# Side-chain changes in a minibinder against a sigma-70 region 4 protein

The starting design is a helical, 71-residue minibinder that lays its second helix across a mostly helical patch of the target, with some help from its third. The target is an RNA polymerase sigma-70 region 4 domain-containing protein from [Ruminococcus] lactaris. All structures and binding effects here are computed estimates that only experiments could confirm.

Target sequence: MKDLLRRYKKRKKELLTLEQSLERLYDRLESVPTVSGKVEKSGDDFPYIREHISVEVSEPAETTRIKLRISEKERQKTAVQAEIDTVESYIAGLPEGLERTILESIYLDDMTQEEVARMTGYTQARISQIVKDL

Starting binder: SRLRLEFDAVISSNASEEEKEEFIRKLRNKIRFARRAIELREKEGMSEQDKQKLLDMIQRFRDMIARVQNN

Structure prediction before any mutation:
């Protein structure tokens, strides 16, 4: 649990970056050019090409590359979100009061133990014990 | 203080909008904590002097936010 708590700020930043990357990838996927493919019709005789039929298809290789990157990013996002949810649920499950507020501030809101001690009037030793007992 | 040094750095440098927003977010977190601490400690008989100290801290943080936003 404490390793998850210490990584929380990093994971929140990673989530934002992953969300931004996914937004750009979805935009790219929707923007993949439609490629006009030409289909030659053959008759029974040599020289027999009579018409070109244009069809619109997405770039298969580019679409596949974008989809694979989206899938990888979605998997990473799910894992990061699960760590964030675990930390937030654990803290929210603690008894209401000043000690939970202190722990929220240190781990979720990135405040230092020194700052929290100054603002509560507690000793740093008391703050350290609250953190240790978590 | 370290907060003052961080503030001076953000104001005096060509800090990005992301760096300014991160500093503002940290100050808002400190304000939130200070307000919650007043609320919870008043139930335990908090002195008026201790309350005023926290209110003064809140005002200092709000002033810093305003200066960063206007920079």
């Amino acid at each position: 649990m404490k390793d998850l708590l210490r990584r929380y700020k990093k994971r929140k930043k990673e989530l934002l970056t992953l969300e931004q990357s996914l937004e750009r990838l979805y935009d790219r996927l929707e923007s993949v050019p439609t490629v006009s493919g030409k289909v030659e019709k053959s008759g029974d005789d040599f020289p027999y090409i009579r018409e070109h039929i244009s069809v619109e298809v997405s770039e298969p290789a580019e679409t596949t590359r974008i989809k694979l990157r989206i899938s990888e990013k979605e998997r990473q996002k799910t894992a990061v979100q699960a760590e964030i949810d675990t930390v937030e649920s654990y803290i929210a499950g603690l008894p209401e009061g000043l000690e939970r507020t202190i722990l929220e501030s240190i781990y979720l809101d990135d405040m230092t133990q020194e700052e929290v001690a100054r603002m509560t009037g507690y000793t740093q030793a008391r703050i350290s014990q609250i953190v240790k007992d978590l | 203080s370290r907060l003052r040094l961080e503030f001076d750095a953000v104001i005096s440098s060509n800090a990005s909008e992301e760096e300014k927003e991160e500093f503002i977010r940290k100050l808002r977190n400190k304000i939130r904590f200070a307000r919650r601490a007043i609320e919870l400690r008043e139930k335990e008989g908090m002195s008026e002097q201790d309350k005023q100290k926290l209110l003064d801290m809140i005002q200092r943080f709000r002033d810093m936010i305003a200066r960063v936003q206007n920079n």

On the binder's second helix, N29, K30 and R32 meet the target's D109, M111 and E115, F33 sits among largely nonpolar groups, and R36, L40 and R41 reach T101, G97, L98 and T120. On the third helix, L54 and M57 rest against the target's M119. Each step modifies the reference, meaning the best design so far, and is compared with it.

## The middle of the second helix

Step 1 changes A to W at position 34, where the binder's alanine only grazes the target's M119. Predicted binding is far weaker, and the substitution is dropped. The variant has no reliable docked position, so any explanation is tentative, but there is probably too little room for an indole ring.

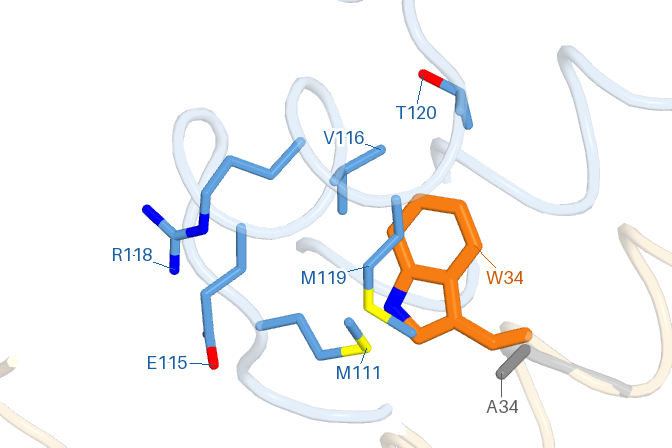
A to W at position 34, overlaid on the earlier pose near M119 and T120, with the old side chain gray, the new one orange and target residues blue. Throughout, dashed lines are the polar contacts of just the one model drawn; some don't hold up in repeat predictions, and the text doesn't count them.

Step 2 substitutes F to D at position 33. The phenylalanine lies against the target's T101, I102, S105, M111, V116, M119 and T120. Predicted affinity decreases sharply, so F33 stays. Again the model cannot place the binder with confidence. A short carboxylate would leave this greasy pocket unfilled and be costly to bury.

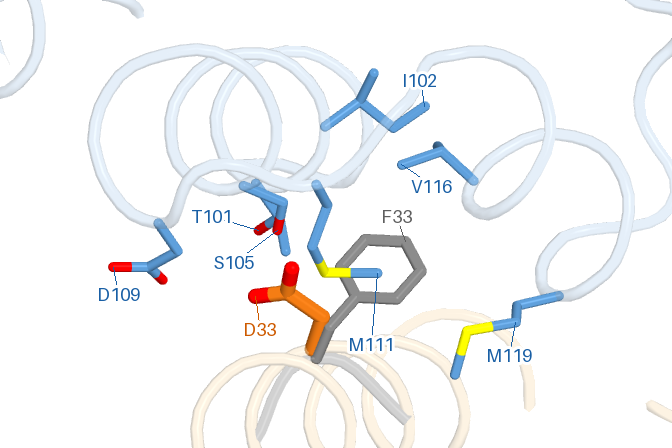
F to D at position 33, overlaid on the earlier pose near the target's I102, M111, V116 and M119.

## The two ends of the binding face

Step 3 combines N to A at position 29 with L to Y at position 40. The asparagine touches the target's D109, and the leucine covers G97 and L98. The modelled interaction gets stronger, and this becomes the reference. A29 still touches D109, while Y40 keeps the leucine's contacts and adds a hydrogen bond to E96. A ring with a polar tip plausibly suits this edge, though either substitution could be responsible.

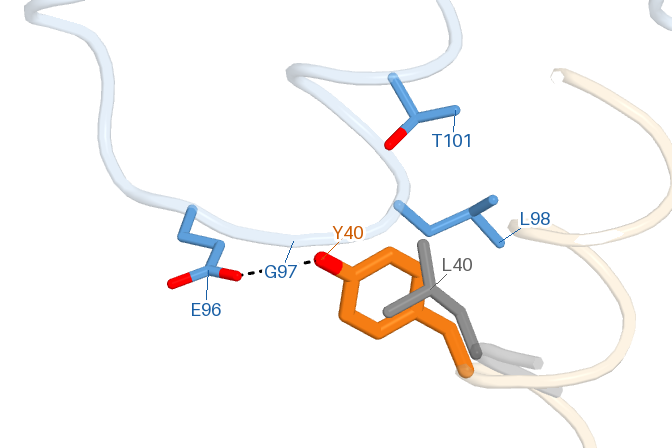
L to Y at position 40, with the target's E96, G97, L98 and T101.

Step 4 makes A to R at position 29 and Y to L at position 40, replacing the alanine beside D109 and the tyrosine that reaches E96, G97 and L98. Predicted affinity is much lower, and both are discarded. R29 hydrogen-bonds to the D109 backbone, but the bond to E96 disappears and the binder's K30 loses touch with M111. The bulky arginine may disturb its neighbour, although its effect cannot be separated from losing the tyrosine.

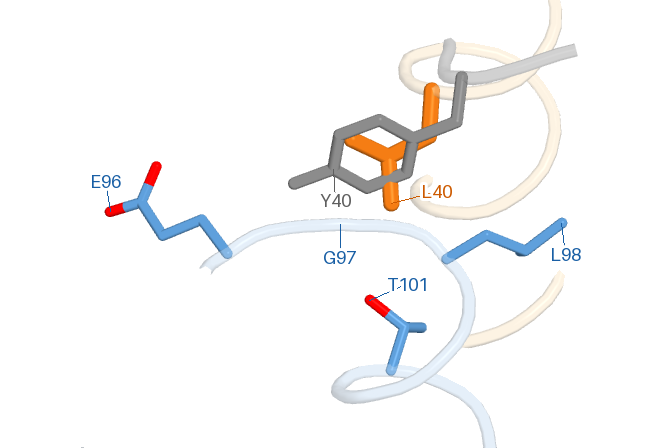
Y to L at position 40, beside the target's E96, G97 and L98.

## The central pocket and its rim

Step 5 pairs E to H at position 18, which has no lasting target contact, with F to Q at position 33, the pocket residue. The modelled interaction gets far weaker, leaving the reference as it is. The binder docks differently, with H18 hydrogen-bonding to the target's E19 and Q33 making no stable contact. Given step 2, loss of the aromatic ring is the likelier cause.

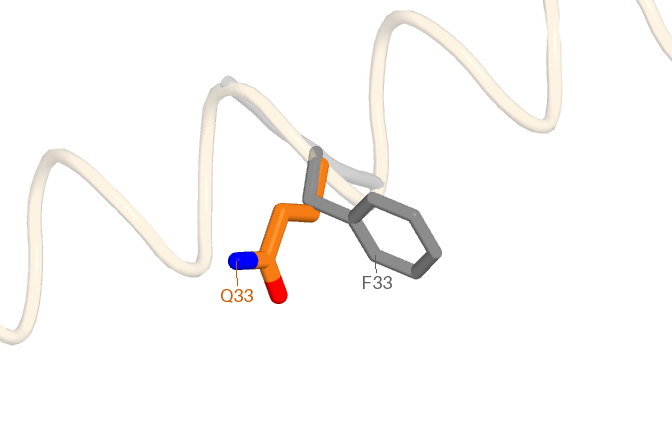
F to Q at position 33, with the old binder overlaid on the new pose and no target residue near enough to draw.

Step 6 is R to K at position 41, where the arginine leans on the target's T120 and hydrogen-bonds to its backbone. Predicted affinity increases, and K41 is carried forward. Lysine preserves the backbone bond and lies against L98 in this model. Its slimmer tip may fit the end of the target helix more easily while still donating a hydrogen bond.

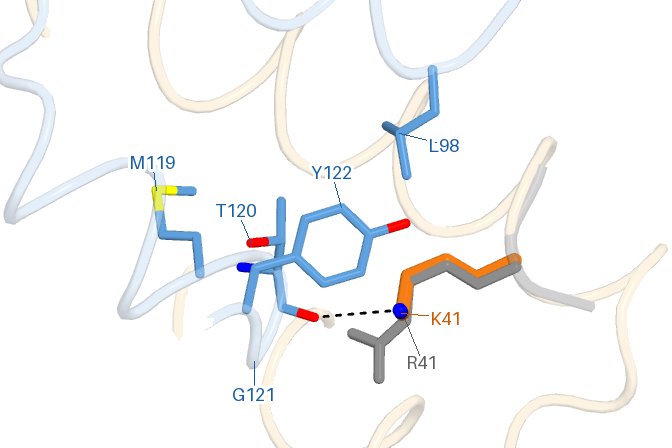
R to K at position 41, with the target's L98, T120 and Y122.

In step 7, R to F at position 32 comes with A to E at position 34. The arginine forms a salt bridge with D109, and the alanine just brushes M119. Predicted binding is much weaker, so neither is kept. The binder adopts another pose, with F32 on T101, M119 and T120, and E34 without a steady partner. The lost salt bridge, a competing aromatic group or crowding at position 34 could each contribute.

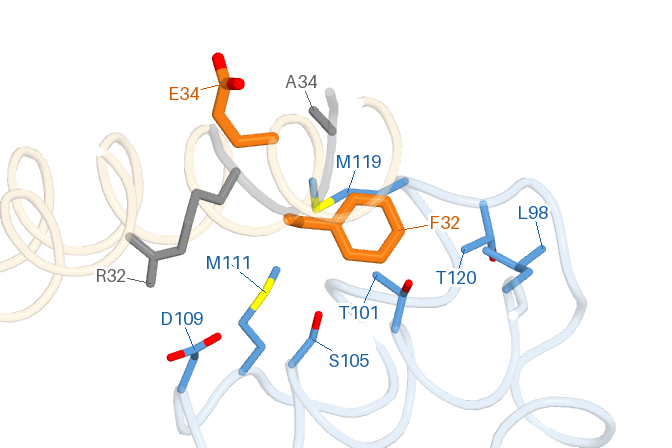
R to F at position 32 and A to E at position 34, with the target's T101, D109, M119 and T120.

## The flank by T101 and positions off the interface

Step 8 makes I to L at position 11, on the first helix and clear of the target, and R to K at position 36, which rests on T101. Predicted affinity is essentially unchanged, and the reference stands. L11 remains out of contact and K36 still meets T101, presumably because lysine offers a similar flexible stem and charge.

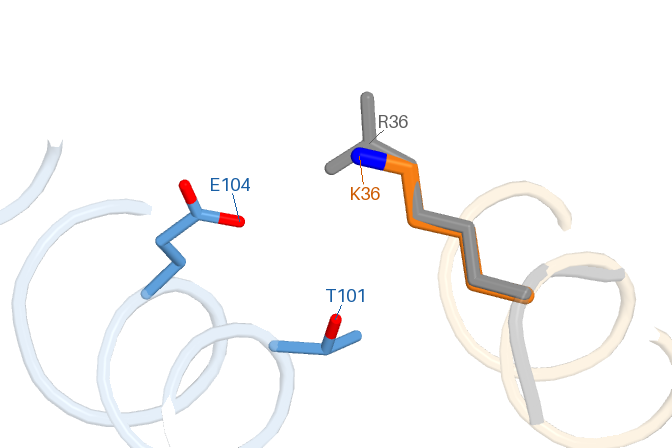
R to K at position 36, near the target's T101 and E104.

Step 9 replaces that same arginine on T101, this time R to F at position 36. The modelled interaction gets weaker, so arginine stays. F36 spreads over G97, L98 and T101, and the binder's F61 gains contact with M119, but Y40 loses both its bond to E96 and its contact with G97. The new ring seems to compete with the tyrosine for the same surface.

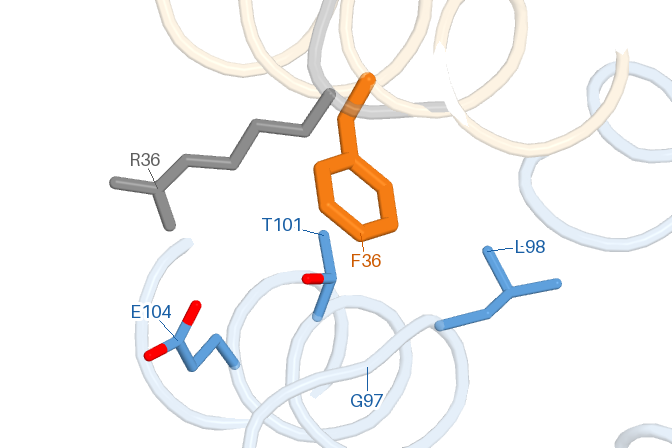
F in place of R at position 36, against the target's G97, L98 and T101.

Step 10 is S to T at position 16, a binder loop residue with no regular target contact. Predicted binding holds level, and the substitution is not adopted. Threonine also stays off the target, as expected for a mild change so far from the site.

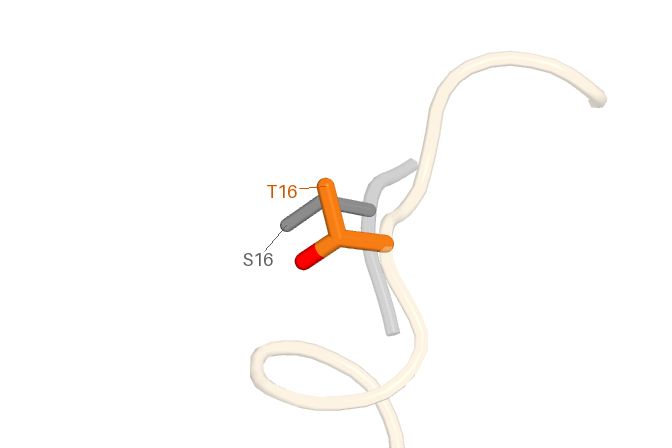
S to T at position 16, with no target residue close enough to show.

Step 11 introduces F to R at position 33 and R to N at position 36, altering the pocket ring and its neighbour on T101. Predicted affinity falls steeply, and the pair is dropped. No dependable pose emerges. A charge in the nonpolar pocket is the main suspect, in line with steps 2 and 5, though N36 may add to the loss.

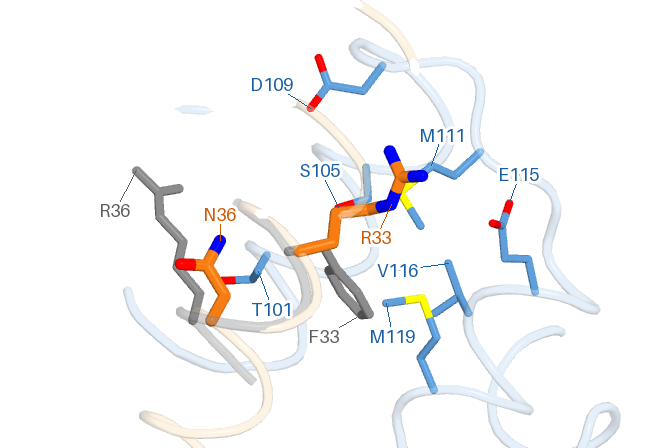
F to R at position 33 and R to N at position 36, overlaid on the earlier pose near the target's T101, M111 and V116.

Step 12 tests R to K at position 36 alone, at the contact with T101. There is no appreciable change in predicted affinity, and R36 remains. Lysine keeps the contact, suggesting that either long, basic side chain serves here.

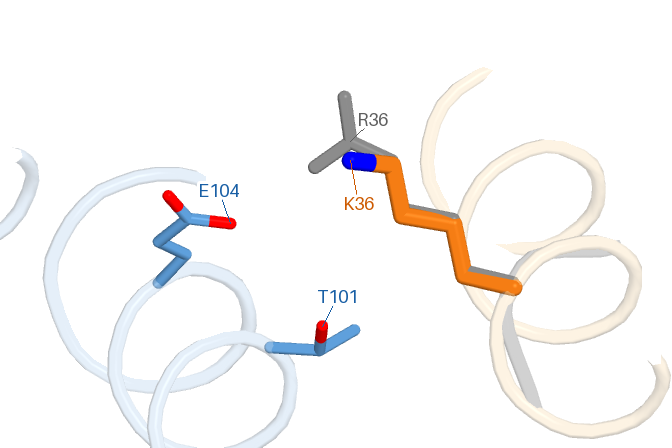
R to K at position 36, with the target's T101 and E104.

Step 13 joins R to K at position 36, again on T101, with A to E at position 66, a third-helix site away from the target. The modelled interaction is about as strong as before, so neither goes forward. E66 finds no partner, while K36 now also forms a salt bridge with E104. An exposed ion pair may barely repay the cost of shedding water.

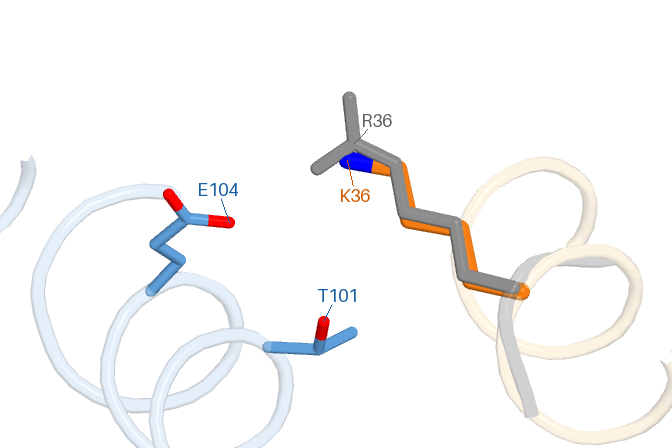
R to K at position 36, shown alongside the target's E104 and T101.

## The surface around M119 and T120

Step 14 makes V to A at position 10, which is off the interface, and M to D at position 57, where methionine lies on the target's M119. Predicted binding is much the same, and the reference is retained. A10 contacts nothing on the target and D57 only skims M119, so the methionine contact appears dispensable.

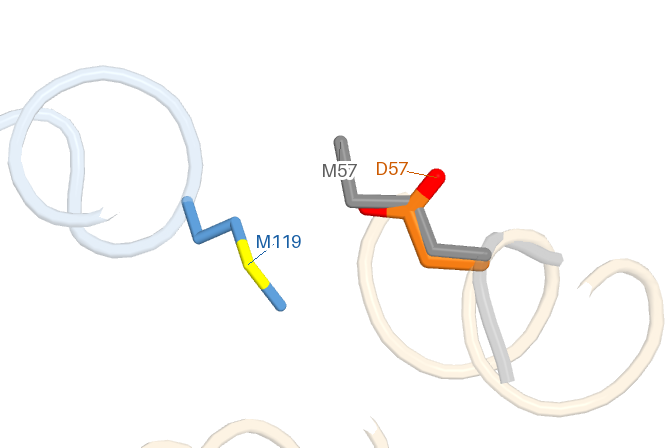
M to D at position 57, near the target's M119.

Step 15 couples A to V at position 37, where alanine lightly touches L98, with M to D at position 57, again removing the methionine from M119. Predicted affinity is higher, making this the reference. V37 settles against T120 and D57 forms a salt bridge with the target's R118, although Y40 loses its bond to E96. Step 14 hints that valine matters, perhaps by filling a small gap. However, D57 makes its salt bridge only in this combination, so the gain belongs to the pair.

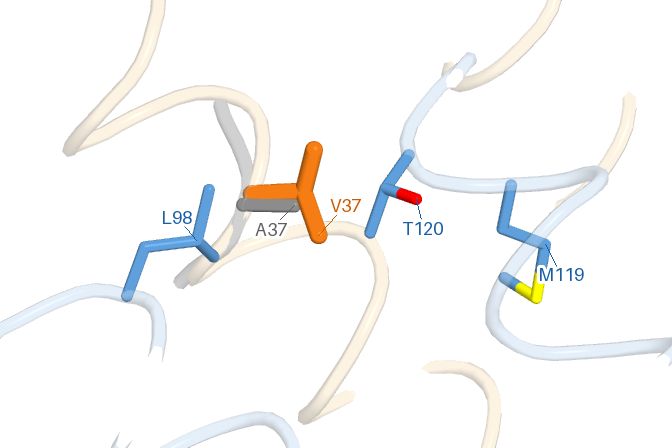
A to V at position 37, with the target's L98, M119 and T120.

Step 16 makes F to Y at position 33, in the pocket, and K to S at position 41, where lysine touches T120 and bonds to its backbone. Predicted affinity decreases, and both are set aside. Y33 keeps the pocket contacts and adds a hydrogen bond to the V116 backbone, while S41 loses contact with the target. Serine is probably too short, but burying the tyrosine hydroxyl may also carry a cost.

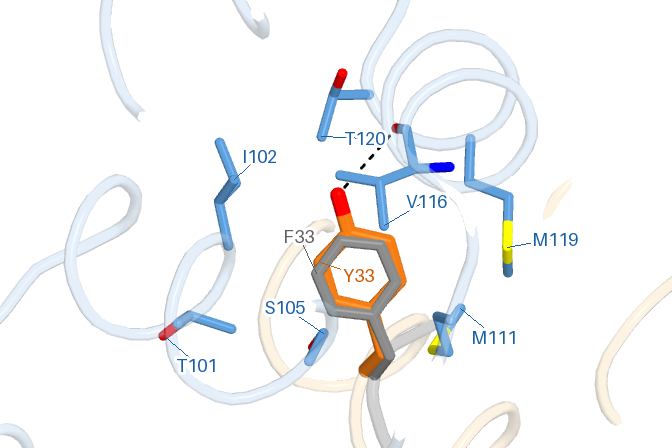
F to Y at position 33, among the target's I102, M111, V116 and M119.

## The whole interface

The best design comes from step 15 and differs from the start by A29, V37, Y40, K41 and D57. Its predicted binding is far stronger than the starting design's, and its interface is modelled with confidence.

Final binder: SRLRLEFDAVISSNASEEEKEEFIRKLRAKIRFARRVIEYKEKEGMSEQDKQKLLDDIQRFRDMIARVQNN

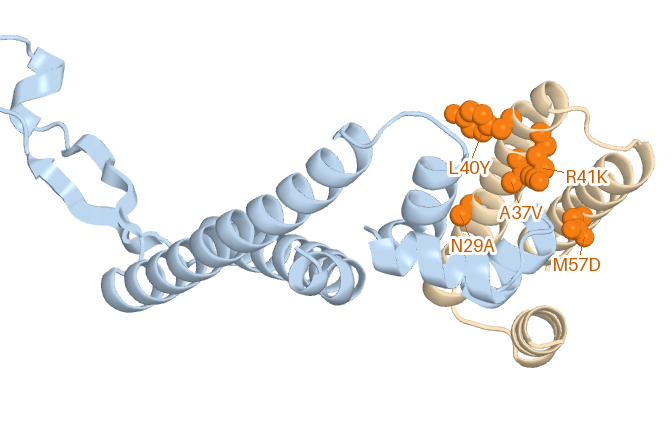
The final complex, with the target pale blue, the binder pale orange and side chains that differ from the start as orange spheres.

Above all, the predictions favor phenylalanine at binder position 33, in the pocket lined by the target's I102, M111, V116 and M119. Around it, they favor basic residues at 30 and 32 facing E115 and D109, arginine or lysine at 36 on T101, and lysine at 41 for the T120 backbone. Alanine at 29 with tyrosine at 40 is a favored pair, as is valine at 37 with aspartate at 57. Position 34 appears to need a small side chain.

The predictions argue against charged or strongly polar replacements at 33, bulk at 34, and a ring at 36 that crowds Y40. Extra contacts are no guarantee, since the variants in steps 9 and 16 both gain some while giving up others at the rim, and both have weaker predicted binding.